Interviewer: The target is a DUF1652 domain-containing protein from Pseudomonadaceae: MNPPSCHDVAELLHRSYPLFDFTCDRQEDGRYLISLQSRYTSTPRTNVIGIHGNELRTDRQVRDLGMELICGLM

The starting nanobody, numbered sequentially like the target, is: QVQLVESGGGLVQAGGSLRLSCAASGFTLDSDIIAWYRQAPGKEREWVAAIFVFIDATKYADSVKGRFTISRDNAKNTVYLQMNSLKPEDTAVYYCYVLSRGKYWGQGTQVTVSA

Modelled complex:
């Protein structure tokens, strides 16, 4: 199974949550770093490390993760 | 300008139900995130439930899953929190919150659940 594309993950998160800016990077151990920041409000950028590719296989999984990350910031 | 007015709080016995309302103005429904928070005496404000309007999705804190339901009525520009099977632990001031181009909070409404 191909590893999830960071470009595709970040693009889906941007399309799903237009109030936030997301980045996605694959780390040397094969896990993912996702960062996010509100576009329009003064909040610190948050980095979330150690995300397994198994949590990023489908659009639903990526969107669910995005909601979880945003709710953690709120 | 966004304005948020909560209502529907009160005193209720454990096992009972309440429906909170939040009347909103000045926000766009296309990309807003609308949420309920609560704060019990001596505790930090905590997230309870959210609507992600753009993707029409909801999410709940584990402590309220299956008991609380967040919903909205676009025609009335109002968000609701239906609270069922209430427990004394749910006692708190409940706040409506909108994340848009700014962060907007309502004044809060008290919910008290007696044993």
């Amino acid at each position: 199974m191909n590893p999830p594309s960071c470009h595709d993950v970040a693009e889906l998160l941007h399309r799903s949550y237009p109030l936030f800016d997301f980045t996605c990077d694959r780390q040397e151990d094969g896990r993912y770093l996702i960062s996010l920041q509100s576009r329009y409000t003064s909040t610190p950028r948050t980095n979330v490390i150690g995300i397994h590719g198994n949590e990023l296989r489908t659009d639903r999984q990526v969107r669910d993760l995005g909601m979880e990350l945003i709710c953690g910031l709120m | 300008q966004v304005q948020l007015v909560e209502s529907g709080g009160g005193l209720v016995q454990a096992g009972g139900s309440l429906r909170l309302s939040c009347a909103a103005s000045g926000f766009t429904l296309d990309s807003d995130i609308i949420a309920w928070y609560r704060q019990a005496p001596g505790k930090e404000r905590e997230w309870v439930a959210a609507i992600f309007v753009f993707i029409d999705a909801t999410k709940y804190a584990d402590s309220v899953k299956g008991r609380f339901t967040i919903s909205r009525d676009n025609a009335k520009n109002t968000v609701y929190l239906q609270m069922n099977s209430l427990k004394p632990e749910d006692t708190a001031v409940y706040y409506c919150y909108v994340l848009s181009r700014g962060k907007y909070w309502g004044q809060g409404t008290q919910v008290t659940v007696s044993a």

Designer: Every structure here is modelled, and every binding effect is predicted rather than measured.

Interviewer: The binder's Lys59, in CDR2, lies against target Met67, Glu68 and Cys71. What would you expect from Lys59 to Ser?

Designer: Expect weaker binding. Serine only grazes Cys71 and is probably too short to cover this helix.

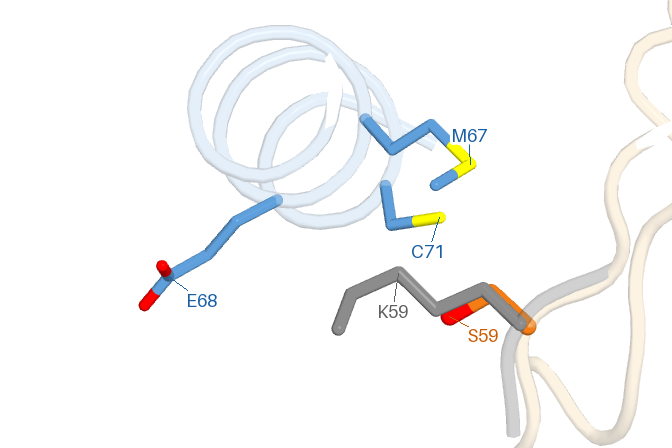
Lys59 to Ser beside target Met67, Glu68 and Cys71, with the old side chain gray, the new one orange and target residues blue. In every panel, a dashed line is a polar contact in that particular model; the discussion ignores those that don't recur across predictions.

Interviewer: In CDR1, Ile33 contacts target Leu19, Phe20 and Met74, while CDR3's Ser100 brushes target Leu19 and Tyr40. Do Ile33 to Leu and Ser100 to Phe weaken binding?

Designer: Yes, it is predicted to be weaker. The mutant has no reliable modelled pose, so contacts cannot explain why.

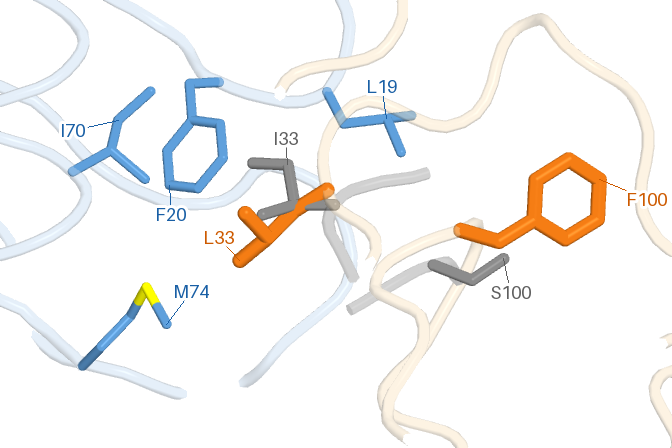
Ile33 to Leu and Ser100 to Phe, with target Leu19, Phe20, Ile70 and Met74.

Interviewer: Phe52 in CDR2 nestles among target Tyr17, Met67, Ile70 and Cys71. Would binding suffer with Phe52 to Trp?

Designer: Yes, predicted binding suffers. Tryptophan meets the same residues, so its extra bulk may simply fit less comfortably.

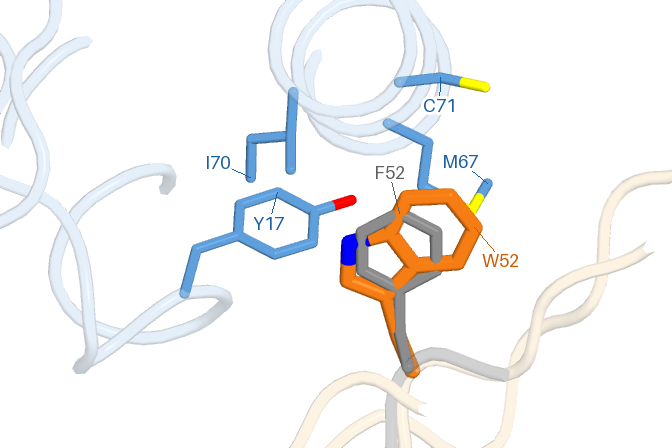
Phe52 to Trp among target Tyr17, Met67, Ile70 and Cys71.

Interviewer: Ala50 in CDR2 just reaches target Met74. How does Ala50 to Met compare with the parent, still our starting design?

Designer: It is predicted to outperform the parent, and replaces it. Methionine rests on target Cys71 and Met74, plausibly filling hydrophobic space that alanine leaves empty. Met74 also trades contact with binder Tyr37 for binder Tyr97.

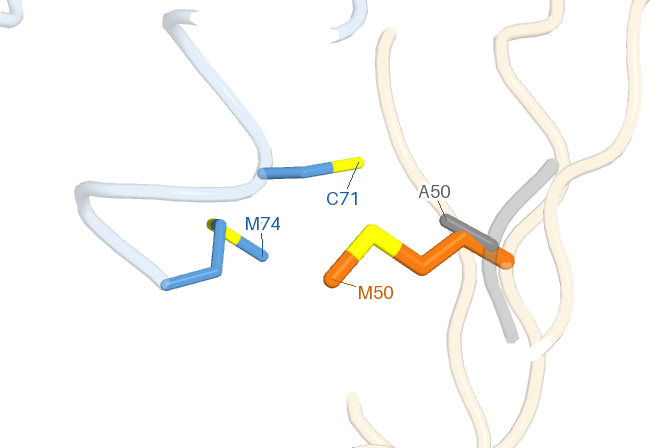
Ala50 to Met beside target Cys71 and Met74.

Interviewer: In CDR3, Ser100 skims target Leu19 and Tyr40, and Lys103 leans on target Thr41. Can Ser100 to Val with Lys103 to Thr out-bind the new parent?

Designer: No, it falls short in the prediction. Valine makes only glancing contact, and threonine hardly reaches Thr41. That loss may outweigh a new hydrogen bond from binder Arg101 to Tyr40.

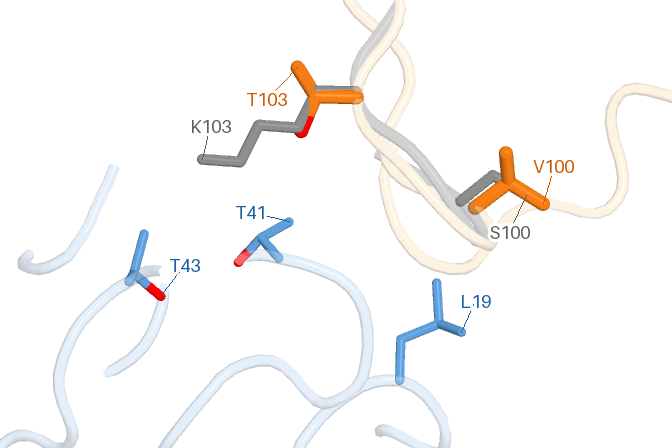
Ser100 to Val and Lys103 to Thr, with target Leu19, Thr41 and Thr43.

Interviewer: Asp32 in CDR1 meets target Pro18 and Leu19, and Tyr97 in CDR3 meets target Met74. What should I expect from Asp32 to Leu plus Tyr97 to Trp?

Designer: Expect weaker binding. Both replacements keep those partners, while binder Arg101 loses target Tyr40. The added hydrophobic surface seems to buy nothing.

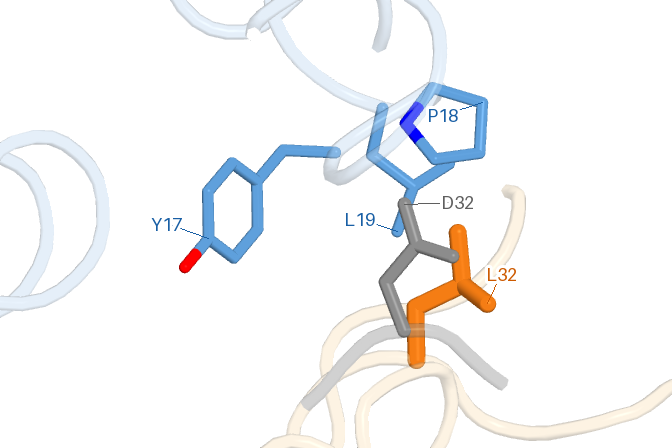
Asp32 to Leu beside target Tyr17, Pro18 and Leu19.

Interviewer: CDR3's Arg101 and Lys103 rest on target Tyr40 and Thr41, respectively. Do Arg101 to Glu and Lys103 to Glu make a weaker binder?

Designer: No, a stronger one by prediction, and both carry forward. The glutamates keep the same partners, and binder Lys59 loses target Met67, so contacts don't explain the gain. Negative charge may suit these surroundings better, but neither mutation can be credited alone.

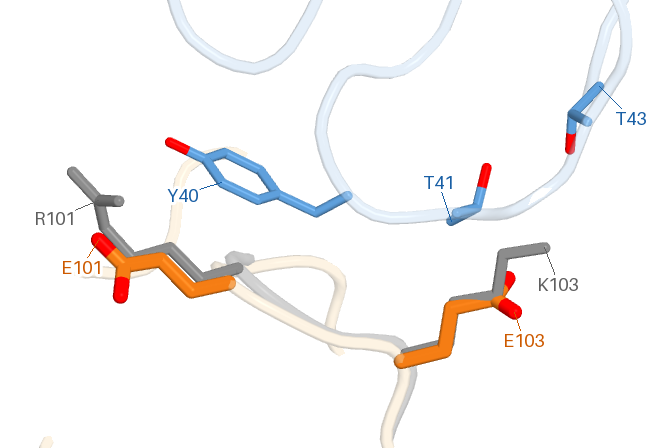
Arg101 to Glu and Lys103 to Glu, with target Tyr40, Thr41 and Thr43.

Interviewer: Binder Met50 now touches target Met74, and binder Glu103 touches target Thr41. With Met50 to Ala and Glu103 to Gln, would binding suffer?

Designer: Yes, predicted binding suffers badly. Glutamine keeps Thr41, but alanine scarcely reaches Met74, which regains binder Tyr37. Lost hydrophobic filling, lost charge or both could be responsible.

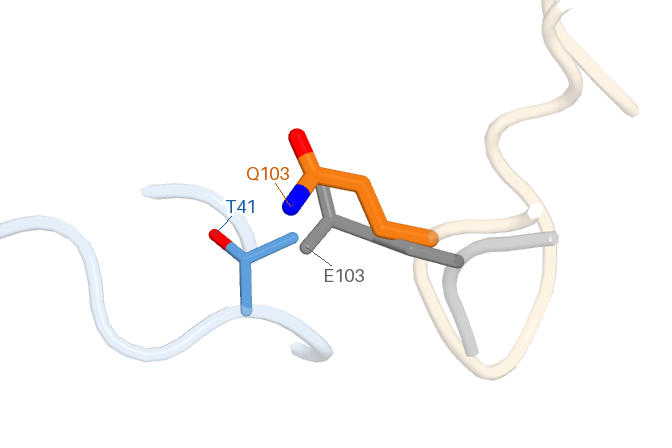
Glu103 to Gln beside target Thr41.

Interviewer: Here binder Asp32 only brushes target Leu19, and CDR2's Phe54 sits on target Pro18. Evaluate Asp32 to Arg with Phe54 to Ser.

Designer: It is predicted to underperform the parent by a wide margin. Its placement on the target is uncertain, which leaves the cause open.

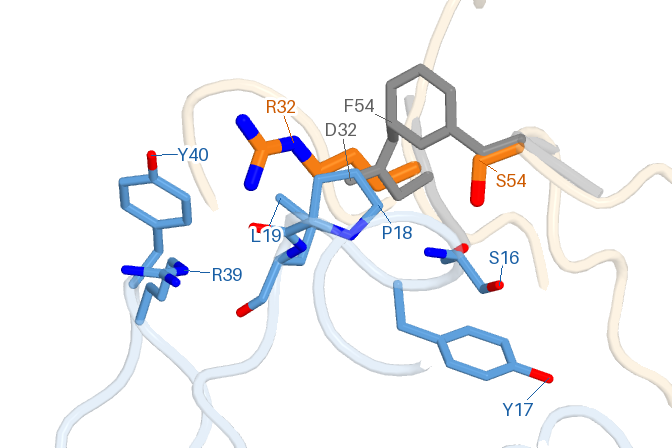
Asp32 to Arg and Phe54 to Ser, laid onto the parent's pose, with target residues including Pro18, Leu19 and Tyr40.

Interviewer: Binder Phe52 contacts target Tyr17, Met67, Ile70 and Cys71, and CDR3's Gly102 grazes target Tyr40. Can Phe52 to Tyr with Gly102 to Ser out-bind the parent?

Designer: No, it is predicted to fall far short. Tyrosine leaves Cys71, picks up target Pro18, Leu19 and Phe20, and hydrogen-bonds to Leu19's backbone. Serine finds no lasting partner. Binder Met50 gains target Met67 and Cys71, but framework Trp47 loses its hydrogen bond to Cys71's backbone, and binder Leu99 and Glu103 lose target Phe20 and Thr41. The rearrangement apparently costs more than it returns.

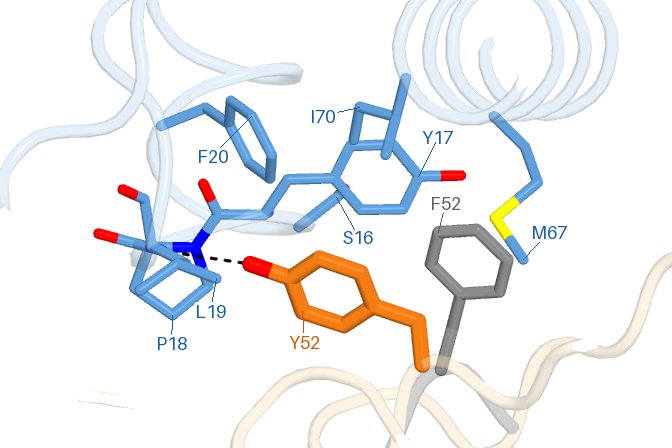
Phe52 to Tyr, with target residues including Tyr17, Leu19, Phe20 and Met67.

Interviewer: Binder Ser100 lightly touches target Leu19 and Tyr40, and binder Gly102 skims that same tyrosine. What would you expect from Ser100 to Asp and Gly102 to Leu?

Designer: Expect weaker binding. Aspartate stays marginal, and leucine holds no steady contact. The loop may need glycine's flexibility, though this pair cannot establish that.

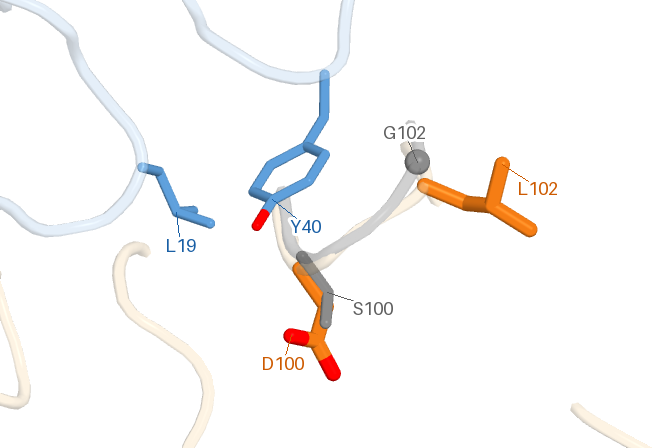
Ser100 to Asp and Gly102 to Leu, with target Leu19 and Tyr40.

Interviewer: Binder Ile33 lies against target Phe20 and Met74, and CDR2's Ile55 against target Ser16 and Tyr17. Do Ile33 to Asn and Ile55 to Ser weaken binding?

Designer: Yes, it is predicted to be much weaker. No dependable pose emerges, so I can only infer that these polar replacements give up useful hydrophobic packing.

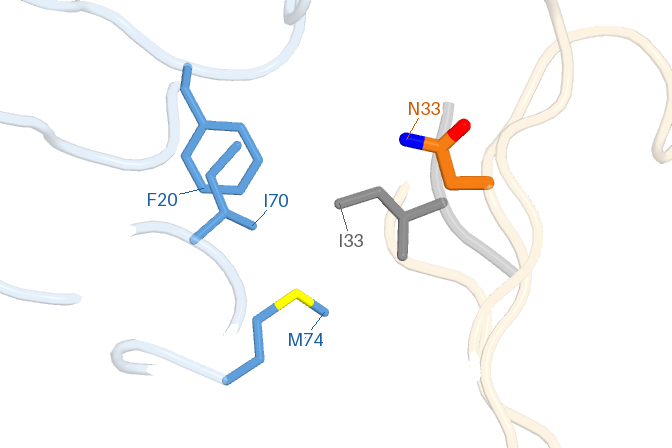
Ile33 to Asn, laid onto the parent's pose, with target Phe20, Ile70 and Met74.

Interviewer: Binder Phe54 covers target Pro18, and binder Ile55 meets target Ser16 and Tyr17. Would binding suffer with Phe54 to Thr and Ile55 to Val?

Designer: No, predicted binding improves, and this mutant becomes the parent. Threonine keeps Pro18 and hydrogen-bonds to Ser16's backbone, while valine keeps both partners and adds target Arg63. Together, the smaller branched side chains may fit more snugly where the target's helix gives way to a loop.

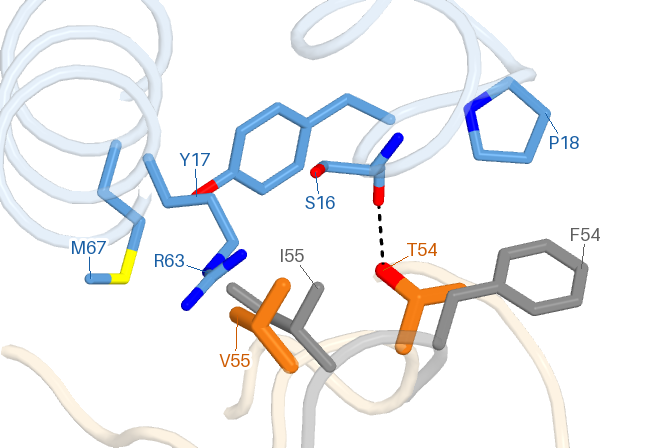
Phe54 to Thr and Ile55 to Val, with target Ser16, Tyr17, Pro18, Arg63 and Met67.

Interviewer: Binder Phe52 still meets target Tyr17, Met67, Ile70 and Cys71, and CDR3's Leu99 meets target Leu19 and Phe20. Evaluate Phe52 to Leu with Leu99 to Val.

Designer: It is predicted to underperform the parent greatly. There is no trustworthy pose to inspect, but shrinking both side chains could leave the hydrophobic center underfilled.

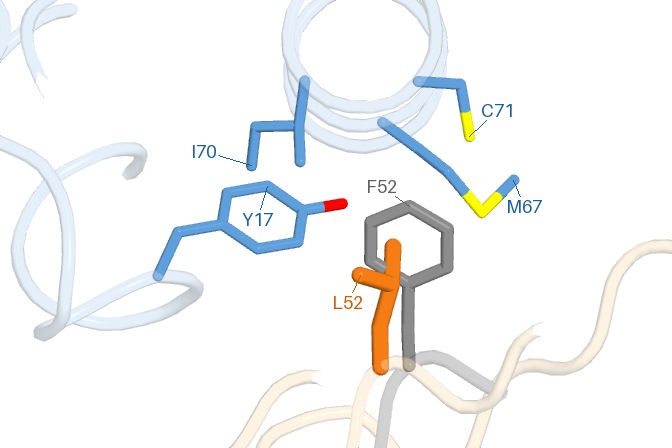
Phe52 to Leu among target Tyr17, Met67, Ile70 and Cys71.

Interviewer: Starting from those same Phe52 contacts, can Phe52 to Tyr alone out-bind the parent?

Designer: No, its computed binding falls far short. Tyrosine again leaves target Cys71, reaches target Leu19 and Phe20, and bonds to Leu19's backbone. Binder Met50 gains target Met67 and Cys71, while binder Trp47 loses its hydrogen bond. The only addition is a hydroxyl, and accommodating it seems to disturb a better arrangement.

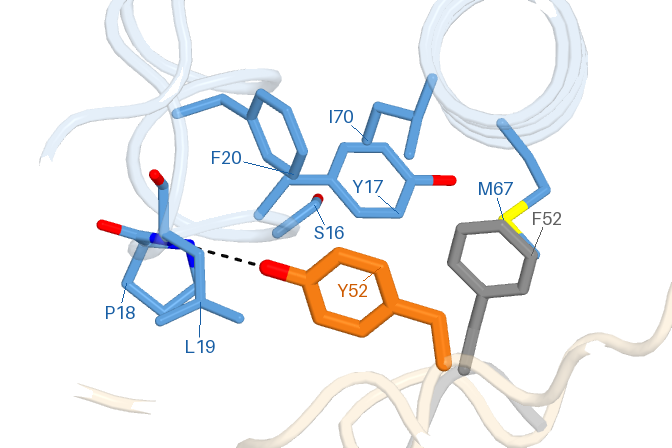
Phe52 to Tyr, with target residues including Tyr17, Leu19, Phe20 and Ile70.

Interviewer: Binder Asp32 rests on target Pro18 and Leu19, and binder Ser100 grazes target Leu19 and Tyr40. What do you expect from Asp32 to Phe and Ser100 to Tyr?

Designer: Expect weaker binding. Neither ring finds a new partner, and binder Glu101 loses Tyr40, perhaps because the bulk nudges CDR3 aside.

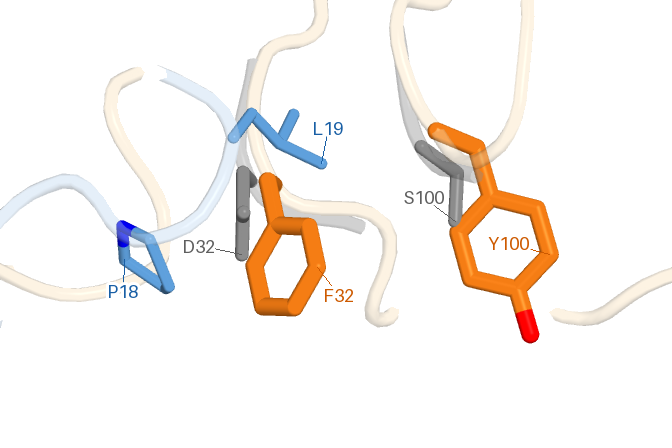
Asp32 to Phe and Ser100 to Tyr, with target Pro18 and Leu19.

Interviewer: Binder Ser100 and Gly102 both skim target Tyr40, and the serine also skims target Leu19. Do Ser100 to Arg and Gly102 to Leu make a weaker binder?

Designer: Yes, weaker by prediction. Arginine's contacts remain faint, and leucine has no stable partner. Either charge at position 100 loses alongside Leu102, which hints at a cost of replacing glycine without isolating it.

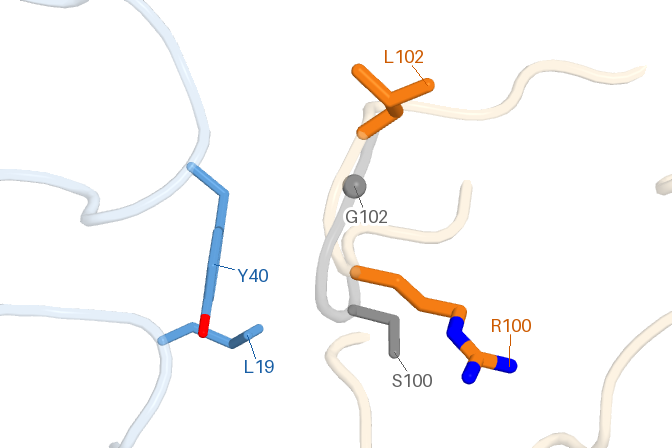
Ser100 to Arg and Gly102 to Leu, with target Leu19 and Tyr40.

Interviewer: Which design comes out best overall?

Designer: The one carrying Ala50 to Met, Phe54 to Thr, Ile55 to Val, Arg101 to Glu and Lys103 to Glu. Its interface is confidently modelled, and it is predicted to bind far better than the start.

Its sequence is: QVQLVESGGGLVQAGGSLRLSCAASGFTLDSDIIAWYRQAPGKEREWVAMIFVTVDATKYADSVKGRFTISRDNAKNTVYLQMNSLKPEDTAVYYCYVLSEGEYWGQGTQVTVSA

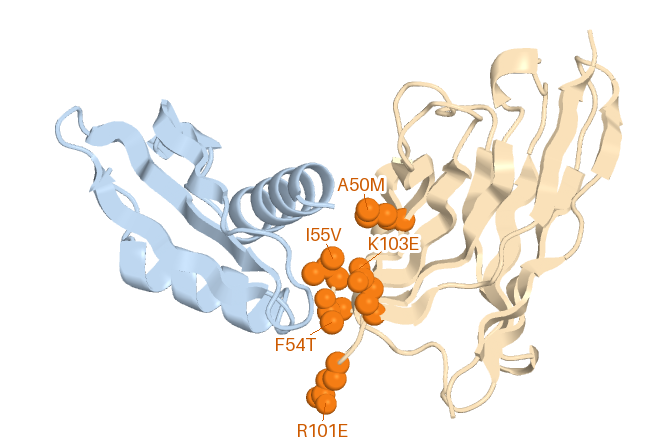
The final complex, with the target pale blue, the binder pale orange and side chains that differ from the start as orange spheres.

Interviewer: What does this target want from a binder?

Designer: The predictions favor a closely fitted hydrophobic center. Binder Phe52 sits between target Tyr17 and the helix bearing Met67, Ile70 and Cys71. Binder Ile33, Met50, Tyr97 and Leu99 together cover target Leu19, Phe20 and Met74.

Around that center, they favor hydrogen bonds to the target backbone from binder Trp47 and Thr54, a compact Val55, and a long Lys59, which forms a salt bridge with target Glu68 in the final model. Paired glutamates at binder positions 101 and 103 suit the target's Tyr40 and Thr41 loop.

They argue against tyrosine or tryptophan at binder position 52 and serine at 59. Every mutant altering binder Asp32, Ile33, Ser100 or Gly102 also fares worse, though always with a second mutation, so those warnings are less specific.